Interviewer: The target is an AMP-binding protein from Bacillota.

Target sequence: MVDIFEEQVRKNPNNIAVIYEKERLTYRELNEKANILAQKLRGMGIKPDDFVAIAAQKSLEMVIGILGVIKAGGAYVPIDPKYPQERILYILSDCKPKSFINI

Starting binder: EAYAAYSRRSREMRAFIEAVALYVLAKYFSSDESEEFAGLSFEEFVERMEELFRENGLDEAYEKFKNDPRFIRRLRALYNLFNGSDEFFLSR

A model of the two together, with the target as the first chain:
């Protein structure tokens, strides 16, 4: 059964929410880090449904980034850092994100 | 606070997307389960998500948002993690 994320934070804050390679985050840690990013995004003027580009390789930071943008109300745009520069520029020119996060 | 001015419907959609994103990202990071979504069309991915929603009693929440372009955009972004489609950017 899939529980809503914030319910899991309340019920089981110390349970492991995400594991990648040898790193892990509990529900509390993941929520805290995502909320910090969401507050930064709101402080930068991000409004509901603004595009926020996330350049991240597979990592726990990618999870924090995506959840942070969601919590801020934004629309995340995943960008693979391994894309050729021209393709990255095409994506950015097409969606014109209000903010860019390089992880 | 400023973003607390979202409507009740927008807050519900955001909470639902958080749960979906965490589930999809857990699959994305799993070496055994990452193939579950690889090679699917977006329509096939949506069918898999709909099955998941029914199995977990989330179909009522999904019905509220399934035709909302804000929800669809975020669902497609999750799909693109597995499939790398340029179609996301060309459509919106």
């Amino acid at each position: 059964m899939v529980d809503i994320f914030e319910e899991q934070v309340r019920k089981n804050p110390n349970n492991i929410a995400v594991i990648y390679e040898k790193e892990r985050l509990t529900y509390r840690e993941l929520n805290e880090k995502a909320n910090i990013l969401a507050q930064k995004l709101r402080g930068m003027g991000i409004k509901p449904d603004d595009f926020v580009a996330i350049a991240a390789q597979k990592s726990l930071e990618m999870v924090i980034g995506i959840l942070g943008v969601i919590k801020a109300g934004g629309a995340y745009v995943p960008i693979d850092p391994k894309y050729p520069q021209e393709r990255i520029l095409y994506i950015l020119s097409d969606c014109k994100p209000k903010s860019f996060i390089n992880i | 606070e400023a973003y607390a001015a979202y409507s009740r419907r927008s807050r519900e959609m955001r909470a639902f997307i958080e749960a979906v994103a965490l589930y999809v990202l857990a699959k994305y990071f799993s070496s055994d389960e990452s193939e579950e979504f690889a090679g699917l069309s977006f329509e096939e991915f949506v069918e898999r998500m709909e099955e998941l929603f029914r199995e977990n009693g989330l179909d009522e929440a999904y019905e509220k948002f399934k035709n909302d372009p804000r929800f669809i955009r975020r669902l497609r972004a999750l799909y693109n993690l597995f499939n790398g489609s340029d179609e996301f950017f060309l459509s919106r």

Designer: Every structure and outcome here comes from a computer prediction, with nothing measured in a lab.

Interviewer: Were the binder to carry Arg70 to Tyr and Phe88 to Gln, how would it fare against its parent, the starting design?

Designer: Likely far worse. In the parent, Arg70 lies against target Asp49 and Phe88 against target Val77. The mutant cannot be placed reliably, so contacts don't tell us which swap matters.

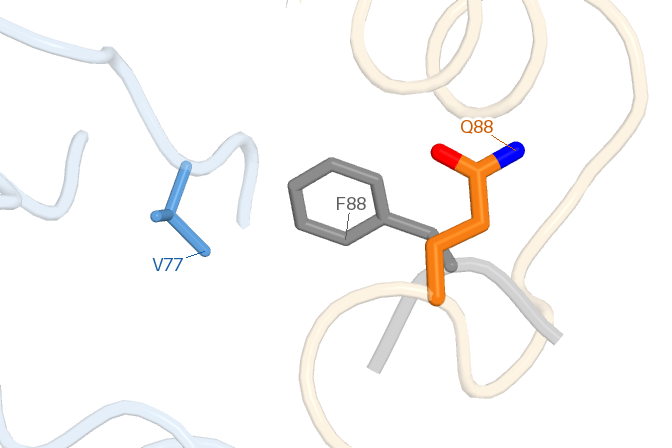
Phe88 to Gln near target Val77, with the mutant laid onto the parent's pose, the old side chain gray, the new one orange and the target blue. Throughout, dashed lines are the polar contacts of just the one model drawn; a bond that most other predictions lack is treated as absent in the text.

Interviewer: Does the Glu18 to Ile mutant hold the target more tightly?

Designer: The prediction says yes, and it becomes the parent. Glu18, in the binder's first helix, has a salt bridge to target Lys71 but sits near the like charge of target Glu6. Ile keeps touching target Ile70 and adds Phe5 and Leu67. Filling that greasy patch and removing the repulsion probably outweigh the lost bridge.

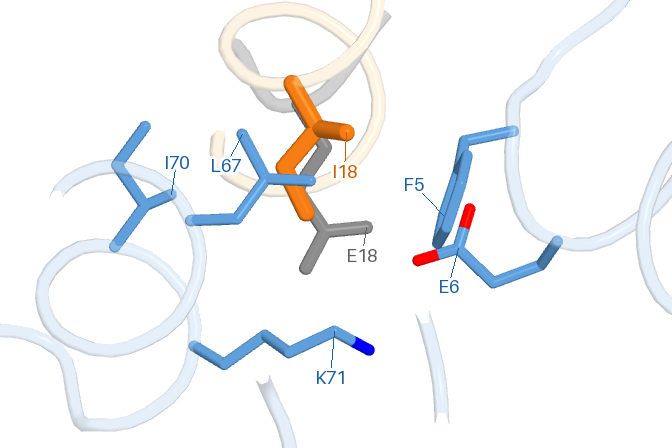
Glu18 to Ile among target Phe5, Glu6, Leu67, Ile70 and Lys71.

Interviewer: Would Ala15 to Met with Phe29 to Tyr help or hurt?

Designer: Hurt badly, in the model. Ala15 only grazes target Ile4, while Phe29 nestles among target Tyr20, Lys58, Ser59, Met62 and Val63. Both swaps add bulk, but with no trustworthy pose, crowding is only a guess.

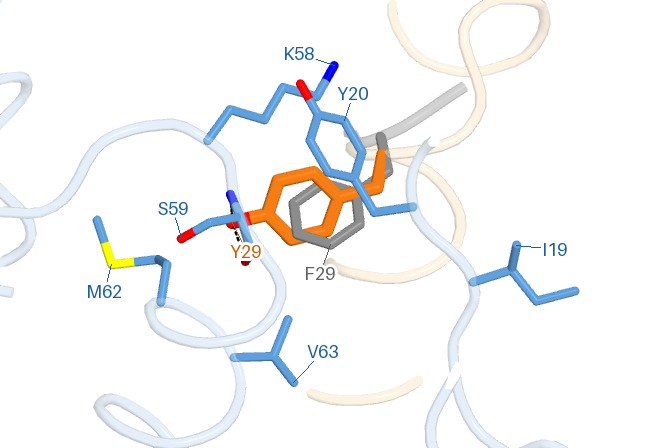
Phe29 to Tyr beside target Tyr20, Lys58, Met62 and Val63.

Interviewer: After Glu1 to Ile and Tyr28 to Gln, does binding go down?

Designer: Yes, predicted binding falls. Binder position 1 makes no lasting contact either way. Gln28 keeps the backbone hydrogen bond to target Lys58 but loses the ring's packing against Lys58 and Met62, the likelier cause.

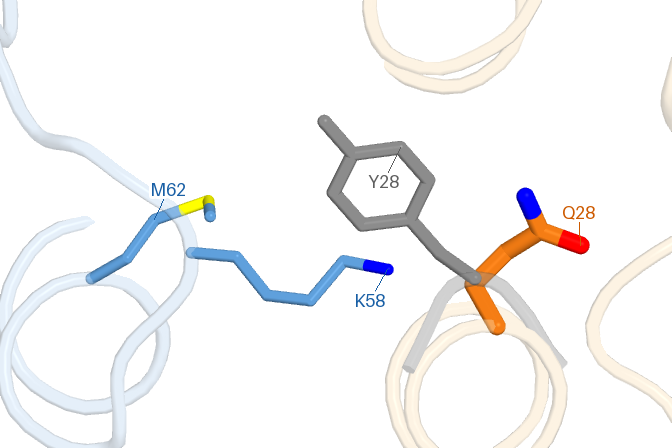
Tyr28 to Gln beside target Lys58 and Met62.

Interviewer: If the parent acquires Arg14 to Trp and Phe89 to Val, which way does binding move?

Designer: Downward, most likely. Trp14 touches target Ile70 just as Arg did, and Val89, in the binder's tail, loses Phe's contact with target Tyr90. Binder Arg70, Arg73 and Arg74 also shed contacts. Neither swap can be singled out.

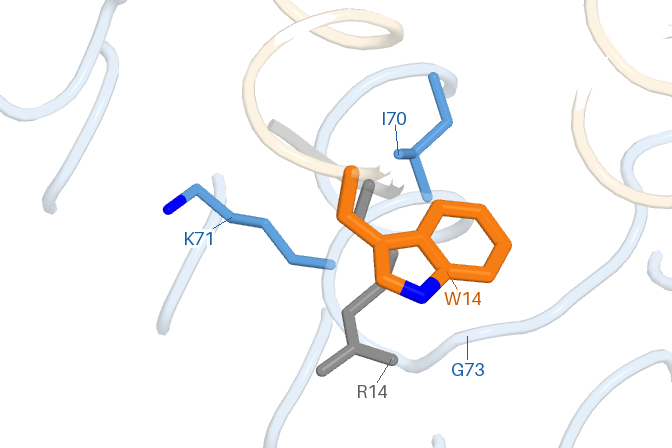
Arg14 to Trp near target Ile70, Lys71 and Gly73.

Interviewer: What affinity change is expected from Phe29 to Tyr with Leu81 to Val?

Designer: A predicted decrease. Tyr29 hydrogen-bonds to the backbone of target Ser59 but leaves target Met62, which Val81 now touches along with Pro78. Binder Leu25 also loses target Ile66. The hydroxyl may disturb a snug fit, though Tyr29 has a partner swap both times.

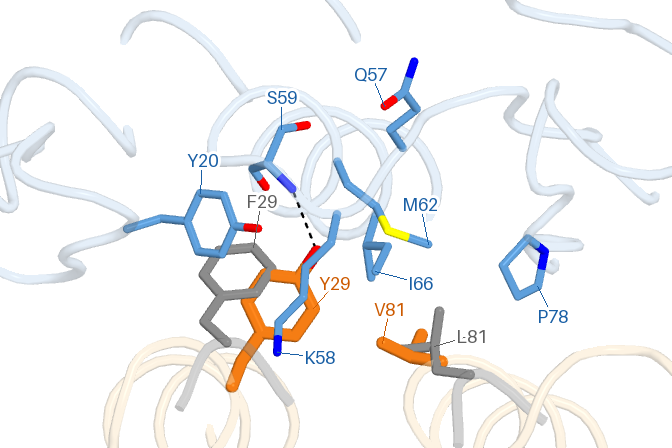
Phe29 to Tyr and Leu81 to Val around target Tyr20, Ser59, Met62 and Pro78.

Interviewer: How would Ala15 to Ser with Phe88 to Met fare against the parent?

Designer: Likely better, and both carry forward. Where Ala merely brushed target Ile4, Ser15 hydrogen-bonds to target Glu6, a good match of hydroxyl and carboxylate. Met88 gives up target Val77 and only skims Ile91 and Asp94. Serine looks the more useful, but it isn't isolated.

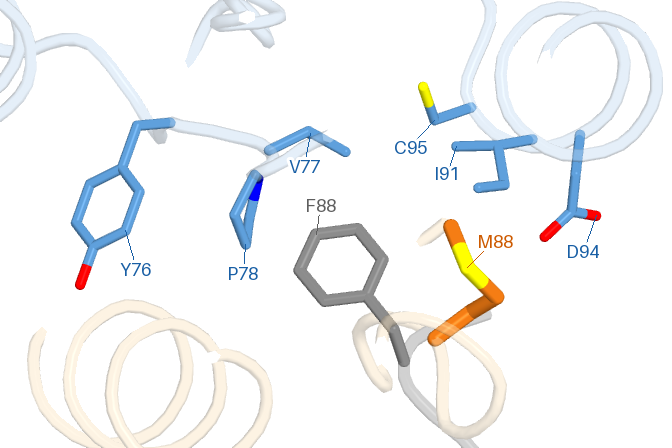
Phe88 to Met near target Val77, Ile91 and Asp94.

Interviewer: Does a mutant with Ile18 to Met and Leu78 to Asp grip more tightly?

Designer: Seemingly not; its modelled grip loosens sharply, and no dependable pose emerges. Ile18 fits against target Phe5, Leu67, Ile70 and Lys71, and Leu78 against target Tyr76. Burying an aspartate beside that ring could be costly, but Met18 may share the blame.

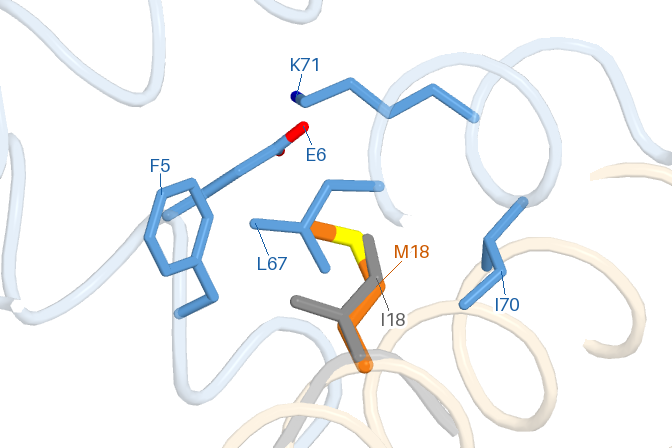
Ile18 to Met among target Phe5, Leu67, Ile70 and Lys71.

Interviewer: Would Ser15 to Phe with Phe89 to Asn help or hurt?

Designer: They are predicted to hurt a great deal. Phe15 touches target Val2, Asp3 and Glu6 but cannot make serine's hydrogen bond, and Asn89 lets go of target Val77. A large nonpolar group probably suits this acidic spot poorly, which also fits the Met15 mutant.

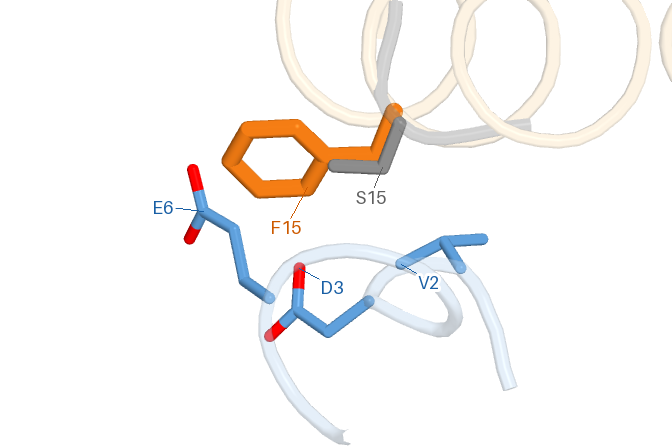
Ser15 to Phe beside target Val2, Asp3 and Glu6.

Interviewer: With Glu12 to Gln and Leu22 to Arg, does binding drop?

Designer: Yes, computed binding drops. Gln12 loses target Val2. Arg22 gains a salt bridge to target Asp3 and hydrogen bonds to Met1, Ala17 and Tyr27, but gives up leucine's contact with Leu67. Those bonds may not repay the cost of putting a charge in a hydrophobic site.

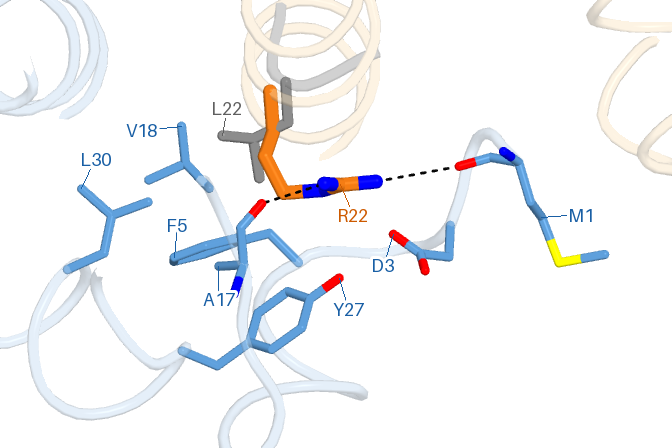
Leu22 to Arg among target Met1, Asp3, Phe5, Ala17 and Tyr27.

Interviewer: Suppose the parent takes Leu25 to Met and Arg74 to Ile. Where does binding go?

Designer: Downward, most likely. Met25 keeps target Val63 and Ile66 and adds Met62. Arg74, in the binder's fifth helix, has a salt bridge to target Asp49 and hydrogen bonds to the backbone of Gly73 and Gly74. Ile loses these and hardly reaches the surface, so it may offer too little in return.

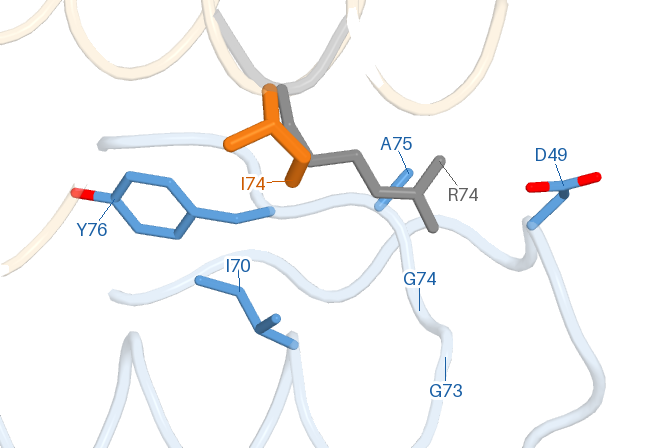
Arg74 to Ile near target Asp49, Ile70, Gly73 and Gly74.

Interviewer: What is the expected affinity change for Phe89 to Ala?

Designer: None to speak of in the prediction, and the parent stays. The contact with target Val77 disappears at no evident cost. That suggests the earlier losses involving position 89 owe more to the swaps at 14 and 15.

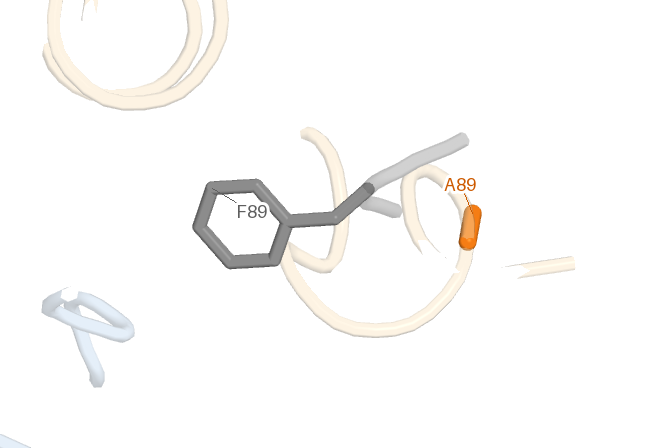
Phe89 to Ala, with the parent laid onto the mutant's pose and no target residue close enough to draw.

Interviewer: How would the binder fare with Glu12 to Gln and Phe29 to Ile?

Designer: Likely on par with the parent, which is kept. Gln12 still touches target Val2. Ile29 holds target Tyr20, Lys58 and Val63, trading Ser59 and Met62 for Val18, so an aromatic ring seems optional there. Gln12 being tolerated also points to Arg22 as the earlier problem.

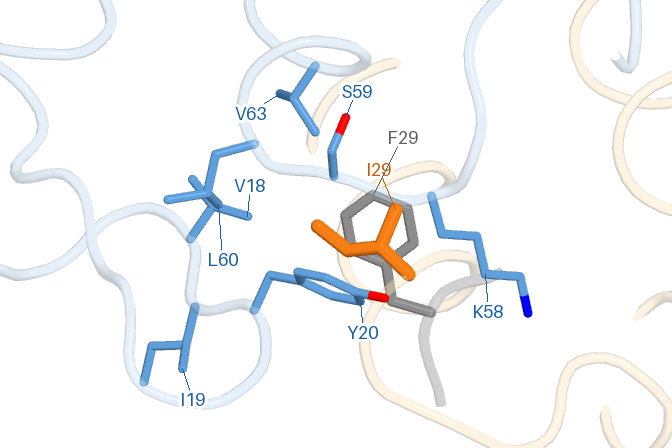
Phe29 to Ile among target Val18, Tyr20, Lys58 and Val63.

Interviewer: Does Ala19 to Lys with Arg74 to Phe tighten the hold?

Designer: Seemingly yes, by prediction, and this is the new parent. Lys19 lies against target Ile4, as Ala did. Phe74 abandons arginine's polar bonds and rests on target Ile70, while binder Ser15 gains hydrogen bonds to the backbone of target Ile4 and Phe5. So the Arg74 salt bridge is dispensable. Phe may reach where Ile could not, though the credit stays with the pair.

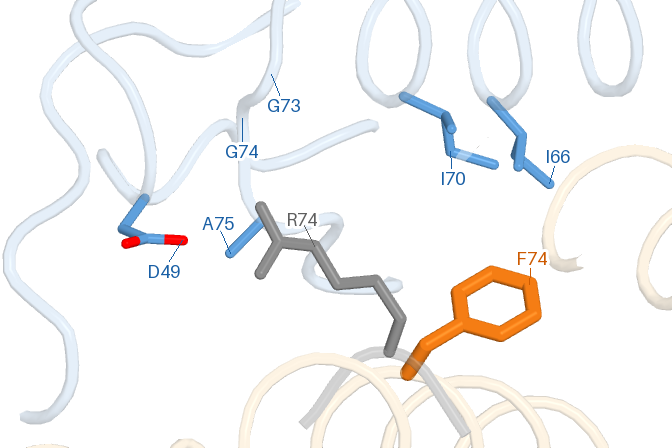
Arg74 to Phe near target Asp49, Ile66 and Ile70.

Interviewer: Would Ile17 to Gln with Ala61 to Tyr help or hurt?

Designer: Help, according to the model, and both are kept. Gln17 preserves the contact with target Ile70. Ala61, in the binder's fourth helix, scarcely reaches target Ile4, whereas Tyr covers both Met1 and Ile4. That added nonpolar contact is a plausible cause, though Gln17 may contribute.

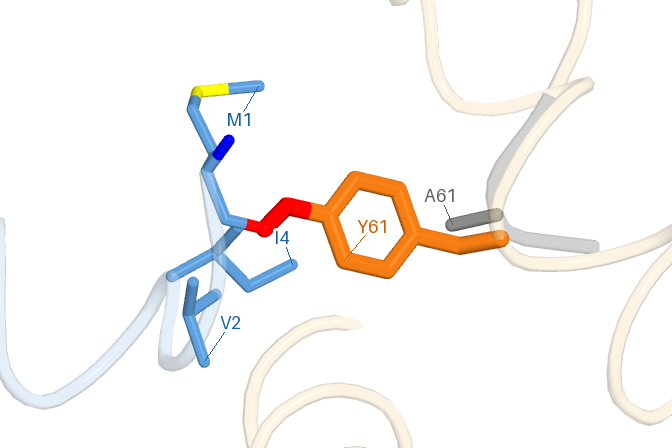
Ala61 to Tyr beside target Met1, Val2 and Ile4.

Interviewer: After Arg14 to Tyr and Leu22 to Lys, does binding fall?

Designer: Yes, predicted binding falls steeply. Tyr14 moves from target Ile70 to Gly73. Lys22 leaves target Phe5, Leu30 and Leu67 for Ala17 and Tyr27, and binder Ser15 loses its bond to target Glu6. Again a charge at 22 seems to forfeit hydrophobic packing, but a ring at 14 also features in two weaker mutants.

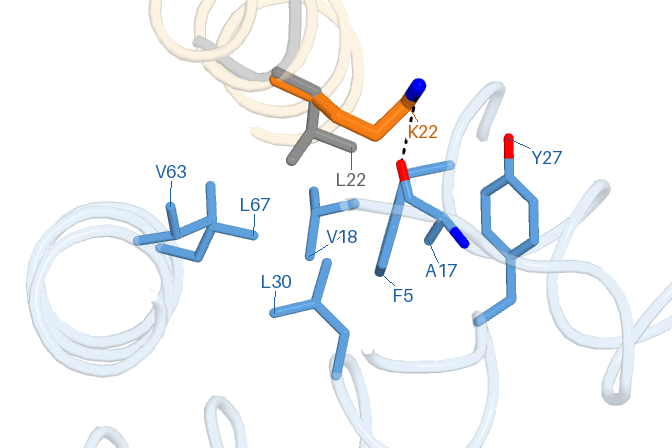
Leu22 to Lys among target Phe5, Ala17, Tyr27, Leu30 and Leu67.

Interviewer: If the parent acquires Tyr6 to His and Ala77 to Ile, which way does binding move?

Designer: Far downward, most likely. Binder position 6 stays clear of the target. Ile77 keeps target Tyr76 and adds Pro78, while binder Phe29 loses target Met62. The bulkier residue might wedge the surfaces apart, but the contacts don't explain so large a drop.

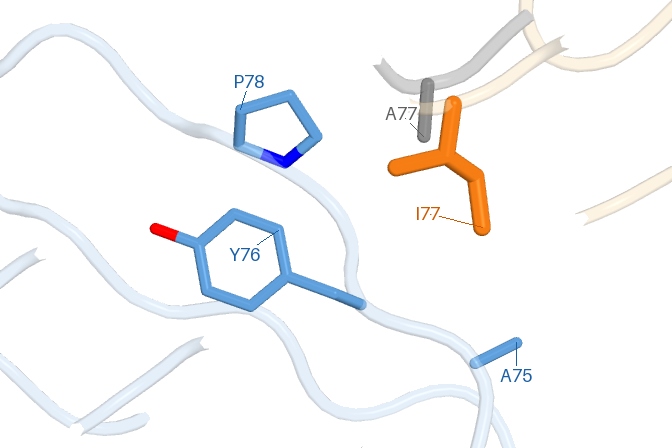
Ala77 to Ile beside target Ala75, Tyr76 and Pro78.

Interviewer: What affinity change is expected from Val24 to Ala with Ala38 to Arg?

Designer: A predicted increase, and both are kept. Neither position holds a contact with the target before or after, and the only gain is binder Lys19 reaching target Phe5. The effect may act through the binder's own fold; the contacts leave it largely unexplained.

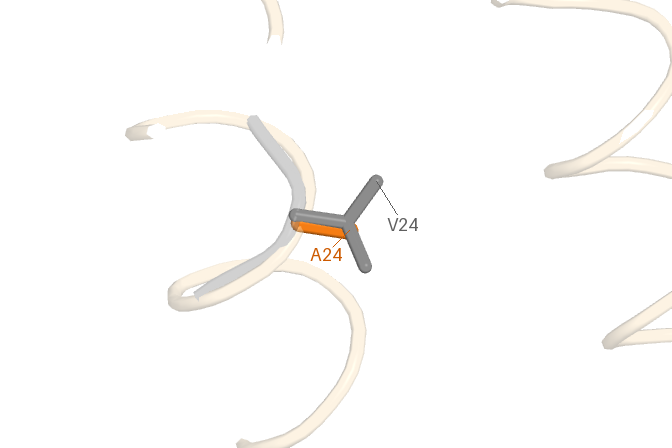
Val24 to Ala, with no target residue close enough to draw.

Interviewer: Which design is best overall?

Designer: That last mutant, predicted to bind far better than the start, with a confidently modelled interface. It carries Ser15, Gln17, Ile18, Lys19, Ala24, Arg38, Tyr61, Phe74 and Met88.

Final binder: EAYAAYSRRSREMRSFQIKVALYALAKYFSSDESEEFRGLSFEEFVERMEELFRENGLDEYYEKFKNDPRFIRFLRALYNLFNGSDEMFLSR

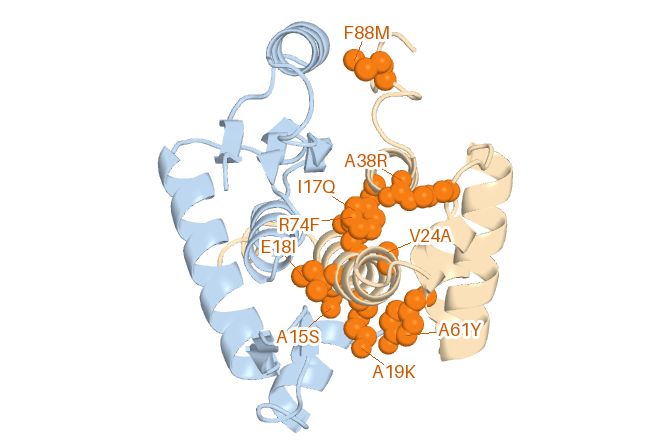
The final complex, with the target pale blue, the binder pale orange and side chains that differ from the start as orange spheres.

Interviewer: So what does this target want from a binder?

Designer: The predictions favor a first helix with a hydrophobic face: Ile18 and Leu22 against target Phe5 and Leu67, Leu25 against Val63 and Ile66, Tyr28 against Lys58 and Met62, and Phe or Ile at 29 beside Tyr20. Binder position 15 does best small and polar, bonding to target Glu6 and the nearby backbone. From other helices, Tyr61 covers target Met1 and Ile4, and Phe74 meets Ile70, while the tail's Phe89 is expendable.

The predictions disfavor Glu at 18 and, with less certainty because the swaps come in pairs, charges at 22 or 78, bulk at 15 or 77, rings at 14, Gln at 28 and Tyr at 29. At the centre of this interface, they tend to reward close hydrophobic fit over extra salt bridges.